# Fitting a helical minibinder to CheW

Let's begin with a proline. It sits between a valine and a glycine in a loop of our target, the chemotaxis protein CheW from Sporomusa sp., where it offers a nonpolar ring to lean on and a backbone oxygen to accept a hydrogen bond. Facing it is a minibinder of 91 residues.

Here is the target sequence: MKGRVLTFYLCGVLCGIDVSRAKEMNRNVEYTVVPGAANKIAGLMNLRGQIITLFDLATILGFSRLEKRREMNCVILKARPHDSDQAGFFVDKPGDVIEVTADMCEALPASLGDIESRFIREVVKLEDSILLVLDLDKIFGA

And here is the starting binder: MPEEMKEFFRSLKDSDFQRQLVKVYLSTLRDKMEQADGSEAAEIEEMFDFLEETIKKLIKRYKDNPEVVREFKEYLKELRELRREFRARQQ

A model of the two together, with the target as the first chain:
């Protein structure tokens, strides 16, 4: 598989999405906590008049987090054709945009620890690390 | 829990914010249903009661805006379907 991947870190793990799915990445965002909301939902933010649901992607993927995020960085996704509502998710740290080719891709390992493998589209082998490419359609629903 | 949700809805006057909030609570109910053992059934039913009452109030509030009313009516239908699924799982 070939394409450009927007990378970022979640709980020390390098993750990524198809760069074409991202609208923007924002630093130091403010958001409103929604009382009683599911753990996967971090809150709501007002982005230039548009109300966006911010998701806790680390929680969705099953990562364990012992400390709260200090920086509030998020990726805002493009609206889907049949849903004008935009969604976003927190990331711990932005990464680089990486060109991925088929020879870099590997099958999912038998175990990813507690990570929800159904949300991982593929694993990309990099020189010093691995990159988990996420399946946004499965994460945010079709 | 329902009291915190109720107070939060009261503080909001923007229909777009209220629409997104309804979506968040529908998603929350779905997650709670998938995780529930029988011990939380009463709390989940209270959340259903609150959200149904709230959506009905929002429909009345925005009665002069047909598009907003249609969106909330769709959410009310979705909520009622979800409630039927919940009750079926309880046997």
């Amino acid at each position: 598989m070939k394409g450009r991947v927007l990378t970022f870190y979640l709980c020390g793990v390098l993750c990524g999405i198809d760069v074409s799915r991202a609208k923007e990445m924002n630093r130091n965002v403010e958001y409103t906590v929604v009382p009683g909301a599911a753990n996967k939902i971090a809150g709501l933010m007002n982005l230039r008049g548009q109300i966006i649901t911010l998701f806790d992607l680390a929680t969705i993927l099953g990562f364990s987090r012992l400390e709260k995020r200090r920086e509030m960085n998020c990726v805002i996704l493009k609206a889907r054709p049949h849903d004008s509502d935009q969604a976003g998710f927190f990331v711990d740290k932005p990464g680089d945009v990486i060109e991925v080719t088929a020879d870099m891709c590997e099958a999912l390992p038998a175990s990813l620890g507690d990570i929800e493998s159904r949300f991982i589209r593929e694993v990309v082998k990099l020189e010093d690390s691995i990159l988990l490419v996420l399946d946004l359609d499965k994460i945010f629903g079709a | 829990m329902p009291e915190e949700m109720k107070e939060f809805f009261r503080s909001l006057k923007d229909s777009d914010f209220q629409r997104q909030l309804v979506k968040v609570y529908l998603s929350t109910l779905r997650d709670k249903m998938e995780q529930a053992d029988g011990s939380e059934a009463a709390e989940i039913e209270e959340m259903f009661d609150f959200l149904e009452e709230t959506i009905k109030k929002l429909i009345k509030r925005y009665k002069d805006n047909p598009e907003v009313v249609r969106e909330f009516k769709e959410y009310l239908k979705e909520l009622r379907e979800l409630r039927r699924e919940f009750r079926a799982r309880q046997q």

That proline is the target's P35, and its loop also carries V34, A37, A38, K40 and I41. Nearby strands present L44, I51 and T53, while another loop supplies the acidic D83 and D85. The binder lays its second helix across this site, and its first helix reaches the region around the proline.

Every structure and outcome we discuss is computed, and none is measured. We compare each variant with the parent sequence, meaning the best design so far, and substitutions are always in the binder.

## E4→L

We start in the first helix with E4→L, and predicted affinity is far lower. The glutamate rests against the target's P35, but with leucine the binder has no reliable placement. Leucine might seem a natural partner for a proline ring, so that contact alone does not explain the loss.

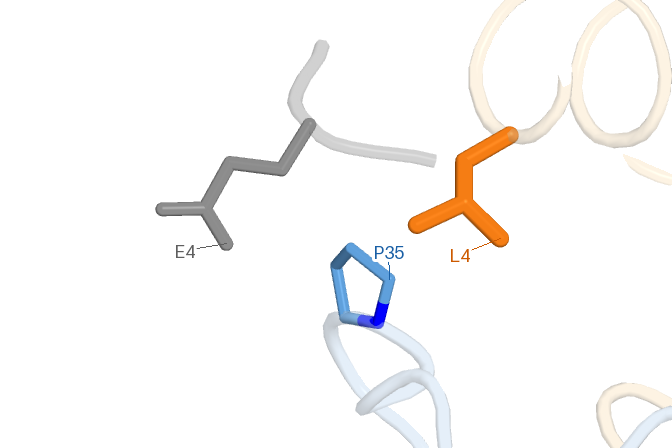
E4→L beside target P35, overlaid on the parent's pose, with the old side chain gray, the new one orange and the target blue. Dashes in these pictures mark polar contacts in a single prediction; the text counts only contacts that most of the models share.

## T28→F

In the second helix, T28→F is predicted to be strongly deleterious. The threonine nestles against the target's A37 and A38 and hydrogen-bonds to the A38 backbone. With phenylalanine, no convincing complex emerges. The ring cannot make that bond, and it is probably too bulky to sit so close to the loop.

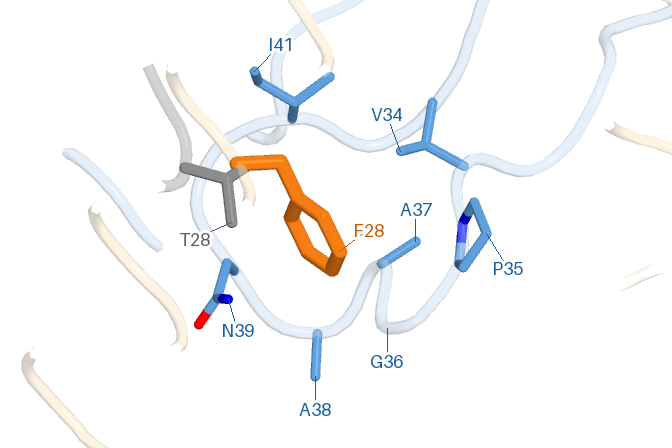
T28→F beside the target loop, including P35, A37, A38 and I41.

## Y25→H

The Y25→H variant, changed one turn earlier, is expected to be a much weaker binder. Tyrosine lays its ring on the target's V34 and hydrogen-bonds to the backbone of P35. Histidine leaves the docking uncertain, perhaps because its shorter, more polar side chain cannot reproduce that combination of cover and reach.

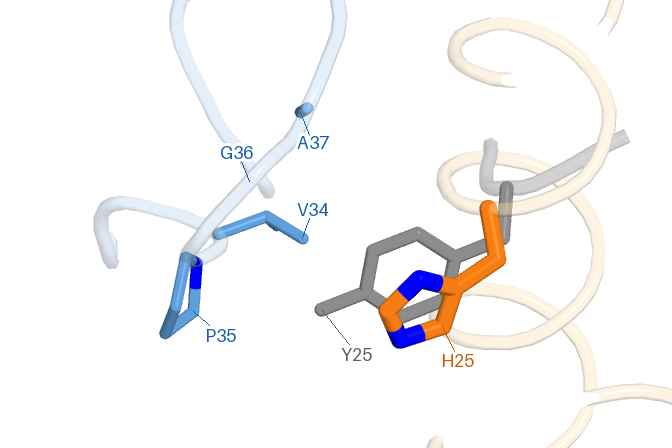
Y25→H overlaid on the parent's pose, with target residues V34 through A37.

## V24→P

With V24→P, predicted affinity falls steeply. This valine in the second helix fits against the target's V34 and I41, whereas the variant finds no dependable binding position. Proline lacks the backbone NH that a helix uses for hydrogen bonding, so it may distort the very helix that carries most of the interface.

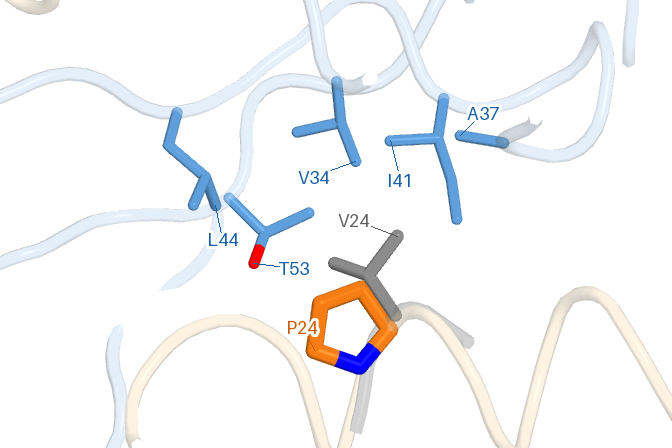
V24→P superimposed on the parent's pose, among target V34, I41 and L44.

## D16→W, R19→N and Y25→N

Together, D16→W, R19→N and Y25→N are predicted to be highly deleterious. In the parent's second helix, D16 grazes target I51, R19 forms a salt bridge with target D85, and Y25 holds the proline loop. The variant cannot be placed with confidence. Losing the charge or the tyrosine could each matter, as could the added bulk, but we cannot separate them.

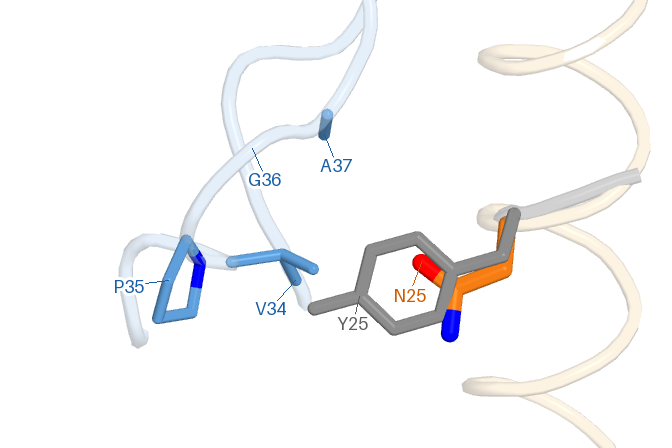
Y25→N overlaid on the parent's pose, near target V34 and P35.

## K23→R

Now take K23→R, also in the second helix: predicted affinity is much lower. Lysine pairs with the target's D85, and with arginine the model settles on no clear arrangement. Because the positive charge survives, the salt bridge offers no simple explanation. Arginine's broader, flatter tip may fit differently, but that is a guess.

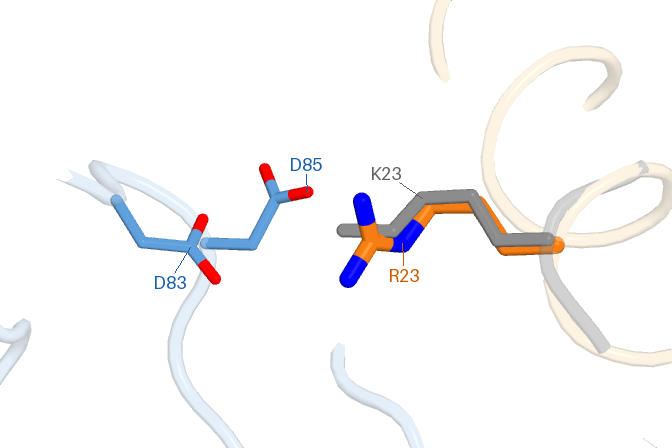
K23→R laid onto the parent's pose, with target D83 and D85.

## F8→L, L21→F and K23→R

Combining F8→L, L21→F and K23→R gives what is expected to be a far weaker binder. From the first helix, F8 covers the target's T32, V34 and P35, while the binder's L21 meets the same valine from the second. No trustworthy complex remains. K23→R already causes a large predicted loss alone, so we learn little about its companions.

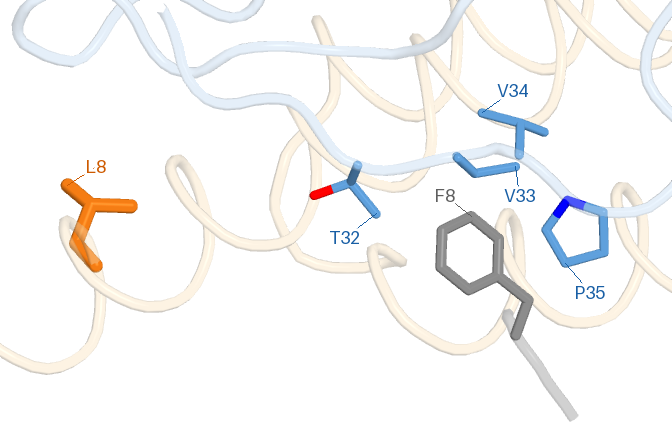
F8→L overlaid on the parent's pose, beside target residues T32 through P35.

## D16→N

Early in the second helix, D16→N is predicted to be beneficial, and it joins the parent sequence. Both side chains only brush the target's I51, and the binder's V24 actually loses its contact with target V34. Asparagine removes a negative charge while keeping nearly the same size, which might suit a site with acidic residues, but the contacts do not account for the gain.

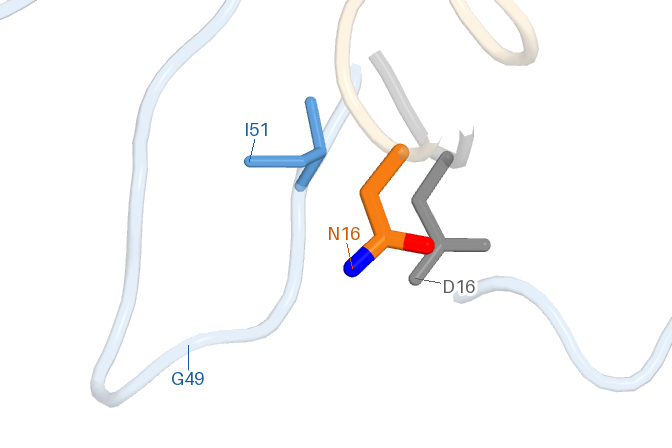
D16→N with target G49 and I51.

## N16→F

At the same position, N16→F lowers predicted affinity sharply, so asparagine stays. The ring still only skims the target's I51, gaining no real hydrophobic contact. Elsewhere, the binder's K23 settles against target D85, while the binder's Q20 loses its hydrogen bond to that aspartate. A plausible reading is that this peripheral position prefers something small, polar and neutral.

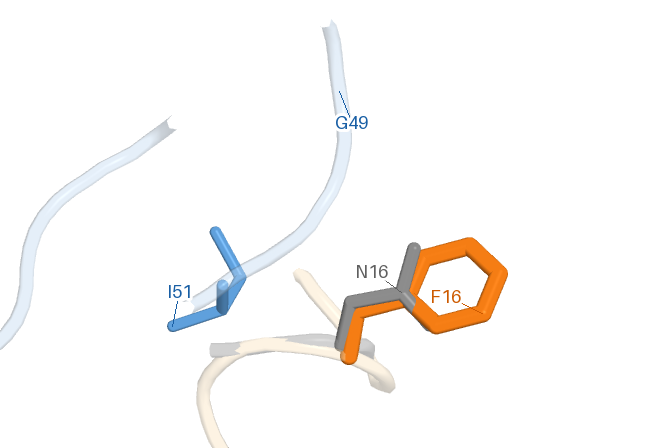
N16→F with target G49 and I51.

## Y25→F

Removing a single hydroxyl with Y25→F is predicted to be severely deleterious. Phenylalanine keeps the ring that lies on the target's V34 but cannot hydrogen-bond to the P35 backbone, and the binding position becomes uncertain. Taken with the histidine result, this suggests that a donor held at tyrosine's length matters here.

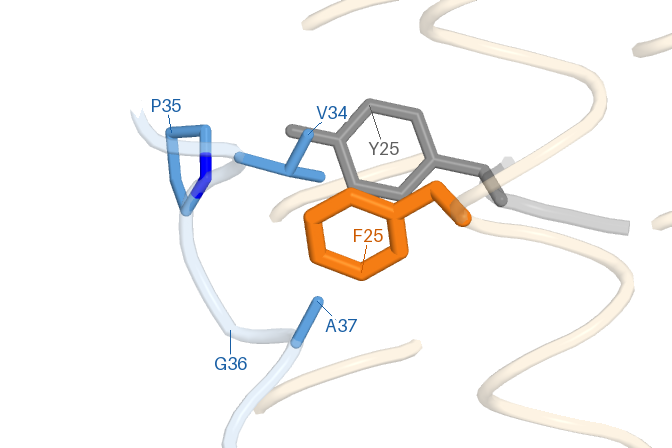
Y25→F beside target V34, P35, G36 and A37.

## Q20→F

For Q20→F, in the second helix, predicted affinity is far below the parent's. Glutamine does two jobs here, lying along the target's L44 and I51 while its amide hydrogen-bonds to target D85. Phenylalanine yields no well-defined complex. This boundary between nonpolar and polar surface probably suits a slender side chain with a polar tip.

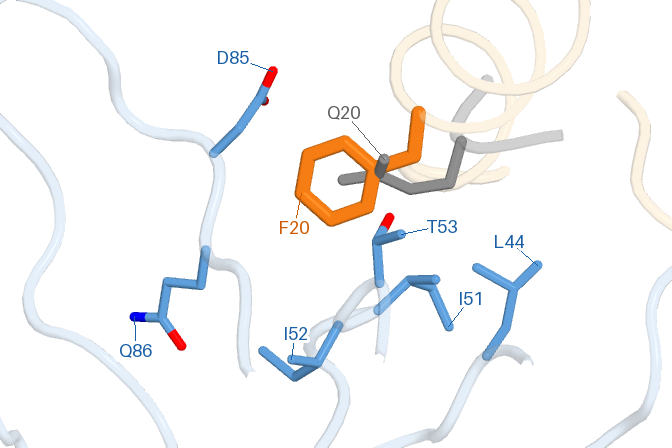
Q20→F among target L44, I51, T53 and D85.

## L21→T

One residue along, the L21→T variant is expected to be a much stronger binder, and it becomes the parent sequence. Leucine presses on the target's V34, whereas threonine makes only glancing contact with V34 and L44. Meanwhile the binder's V24 regains its contact with target V34, so the smaller residue may let the helix seat more comfortably. The gain comes despite the loss of two polar links, from binder Q20 to target D85 and from binder K23 to target D83.

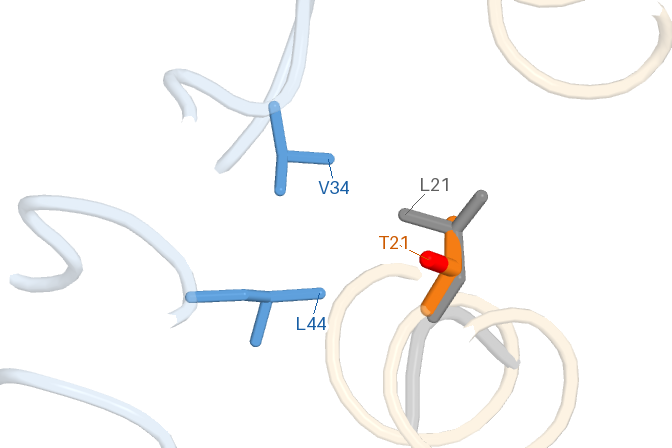
L21→T with target V34 and L44.

## R10→A

Back in the first helix, R10→A is predicted to be neutral. Neither side chain engages the target consistently, which probably explains the tolerance. The binder's M1 picks up a contact with target G36, without evident benefit, and the parent sequence keeps its arginine.

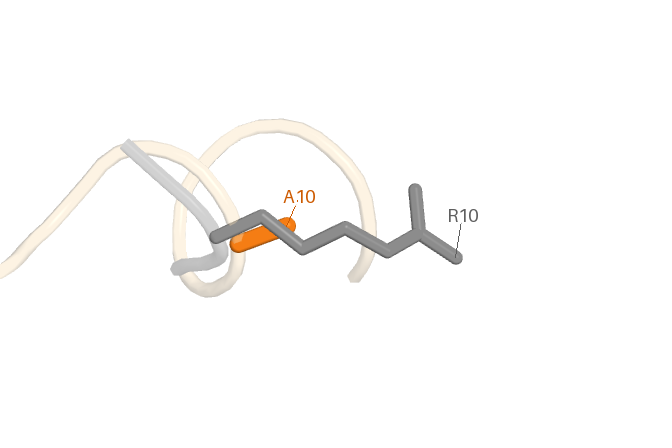
R10→A, with no target residue close enough to be drawn.

## D31→G

Farther along the second helix, D31→G gives lower predicted affinity and is not kept. Aspartate rests against the target's A38 and K40 and forms a salt bridge with that lysine, while glycine makes no lasting contact. The cost may come from those missing interactions, from glycine's tendency to loosen a helix, or from both.

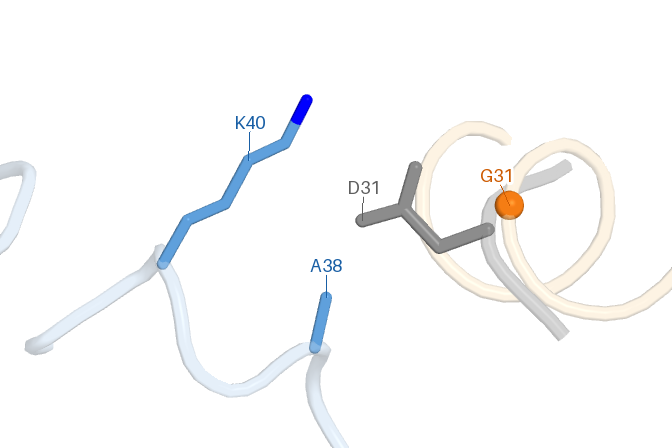
D31→G with target A38 and K40.

## S27→I, E71→S and A88→R

As a group, S27→I, E71→S and A88→R are predicted to be beneficial, and all three enter the parent sequence. In the second helix, serine scarcely reaches the target's K40 and I41, but isoleucine makes a proper hydrophobic contact with I41. The binder's K23 also recovers its salt bridge to target D83. Positions 71 and 88, in the fourth helix, have no persistent target contact before or after. The new nonpolar contact is a plausible contributor, but no variant isolates it.

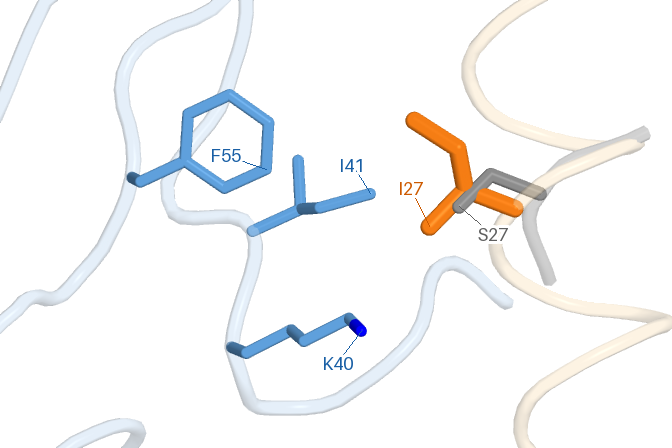
S27→I with target K40, I41 and F55.

## Y25→F in the current parent

When Y25→F is made in this background, the variant is expected to be a weaker binder, so tyrosine stays. This time the complex remains well defined: the ring still lies on the target's V34, and the hydrogen bond to P35 is gone. That is cleaner evidence that the hydroxyl contributes. The penalty is smaller than before, perhaps because the rest of the interface now compensates.

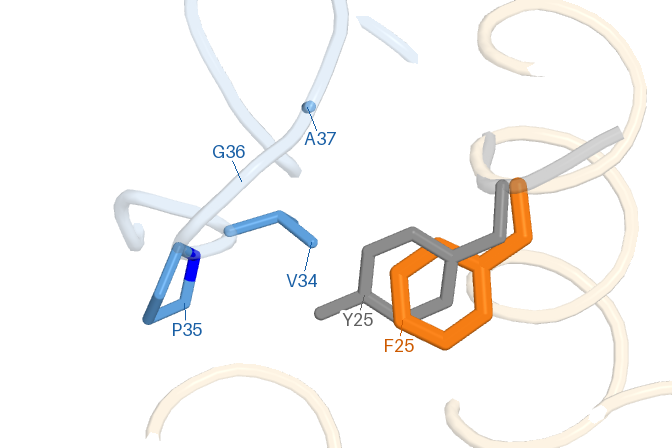
Y25→F next to the target loop from V34 to A37.

## T21→S

With T21→S, predicted affinity is essentially unchanged, and threonine is retained. Serine gives up the faint contact with the target's V34 and still just reaches L44. Threonine's methyl group therefore seems dispensable, which fits the idea that the earlier gain comes from removing leucine's bulk.

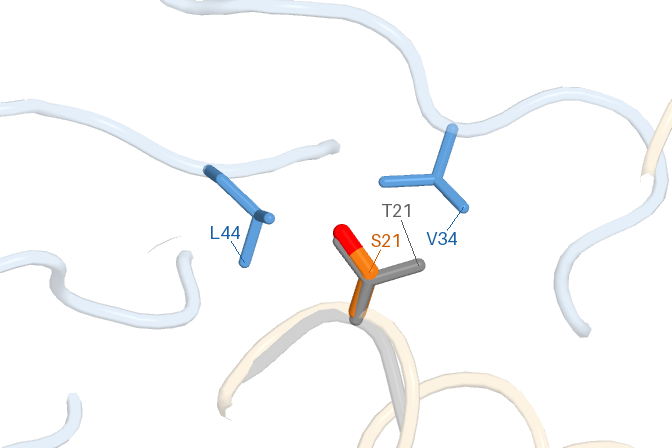
T21→S with target V34 and L44.

## D16→N, L21→T, S27→I, E71→S and A88→R together

The best design carries these five substitutions. Its predicted affinity is far higher than that of the starting binder, and its interface is modelled with confidence.

Here is its sequence: MPEEMKEFFRSLKDSNFQRQTVKVYLITLRDKMEQADGSEAAEIEEMFDFLEETIKKLIKRYKDNPEVVRSFKEYLKELRELRREFRRRQQ

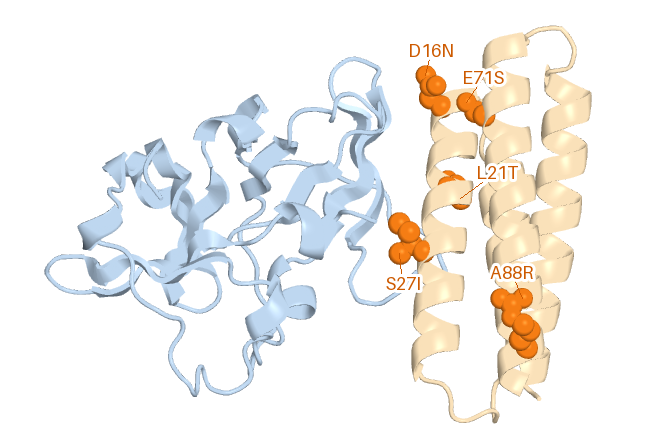
The whole final complex, with the target pale blue, the binder pale orange and the side chains that differ from the start as orange spheres.

So what does CheW want from a binder? At its proline loop, the predictions favor nonpolar cover combined with hydrogen bonds to the backbone. The binder's F8 and V24 supply cover around target V34, a tyrosine at 25 reaches the backbone of target P35, and a compact threonine at 28 bonds to that of target A38. Isoleucine at 27 meets target I41, though its benefit is seen only in combination. Aspartate at 31 is preferred to glycine, even though the final model retains only its contact with target A38.

Across the strands, the binder's F17 and Q20 lie on target L44 and I51, with the glutamine also bonding to target T53. The acidic loop is met by positive charge: binder R19 pairs with target D85, and binder K23 with both D83 and D85. From the fourth helix, Y75 adds a hydrogen bond to target D85.

The predictions also favor small, neutral, polar side chains where the binder only skims the surface, with asparagine at 16 and threonine or serine at 21. They argue against phenylalanine at 16, 20 or 28, proline at 24 and loss of the tyrosine hydroxyl at 25. At least in the starting background, they also disfavor leucine at 4 and arginine at 23, so matching this target's hydrophobicity or charge is not enough to make a substitution safe.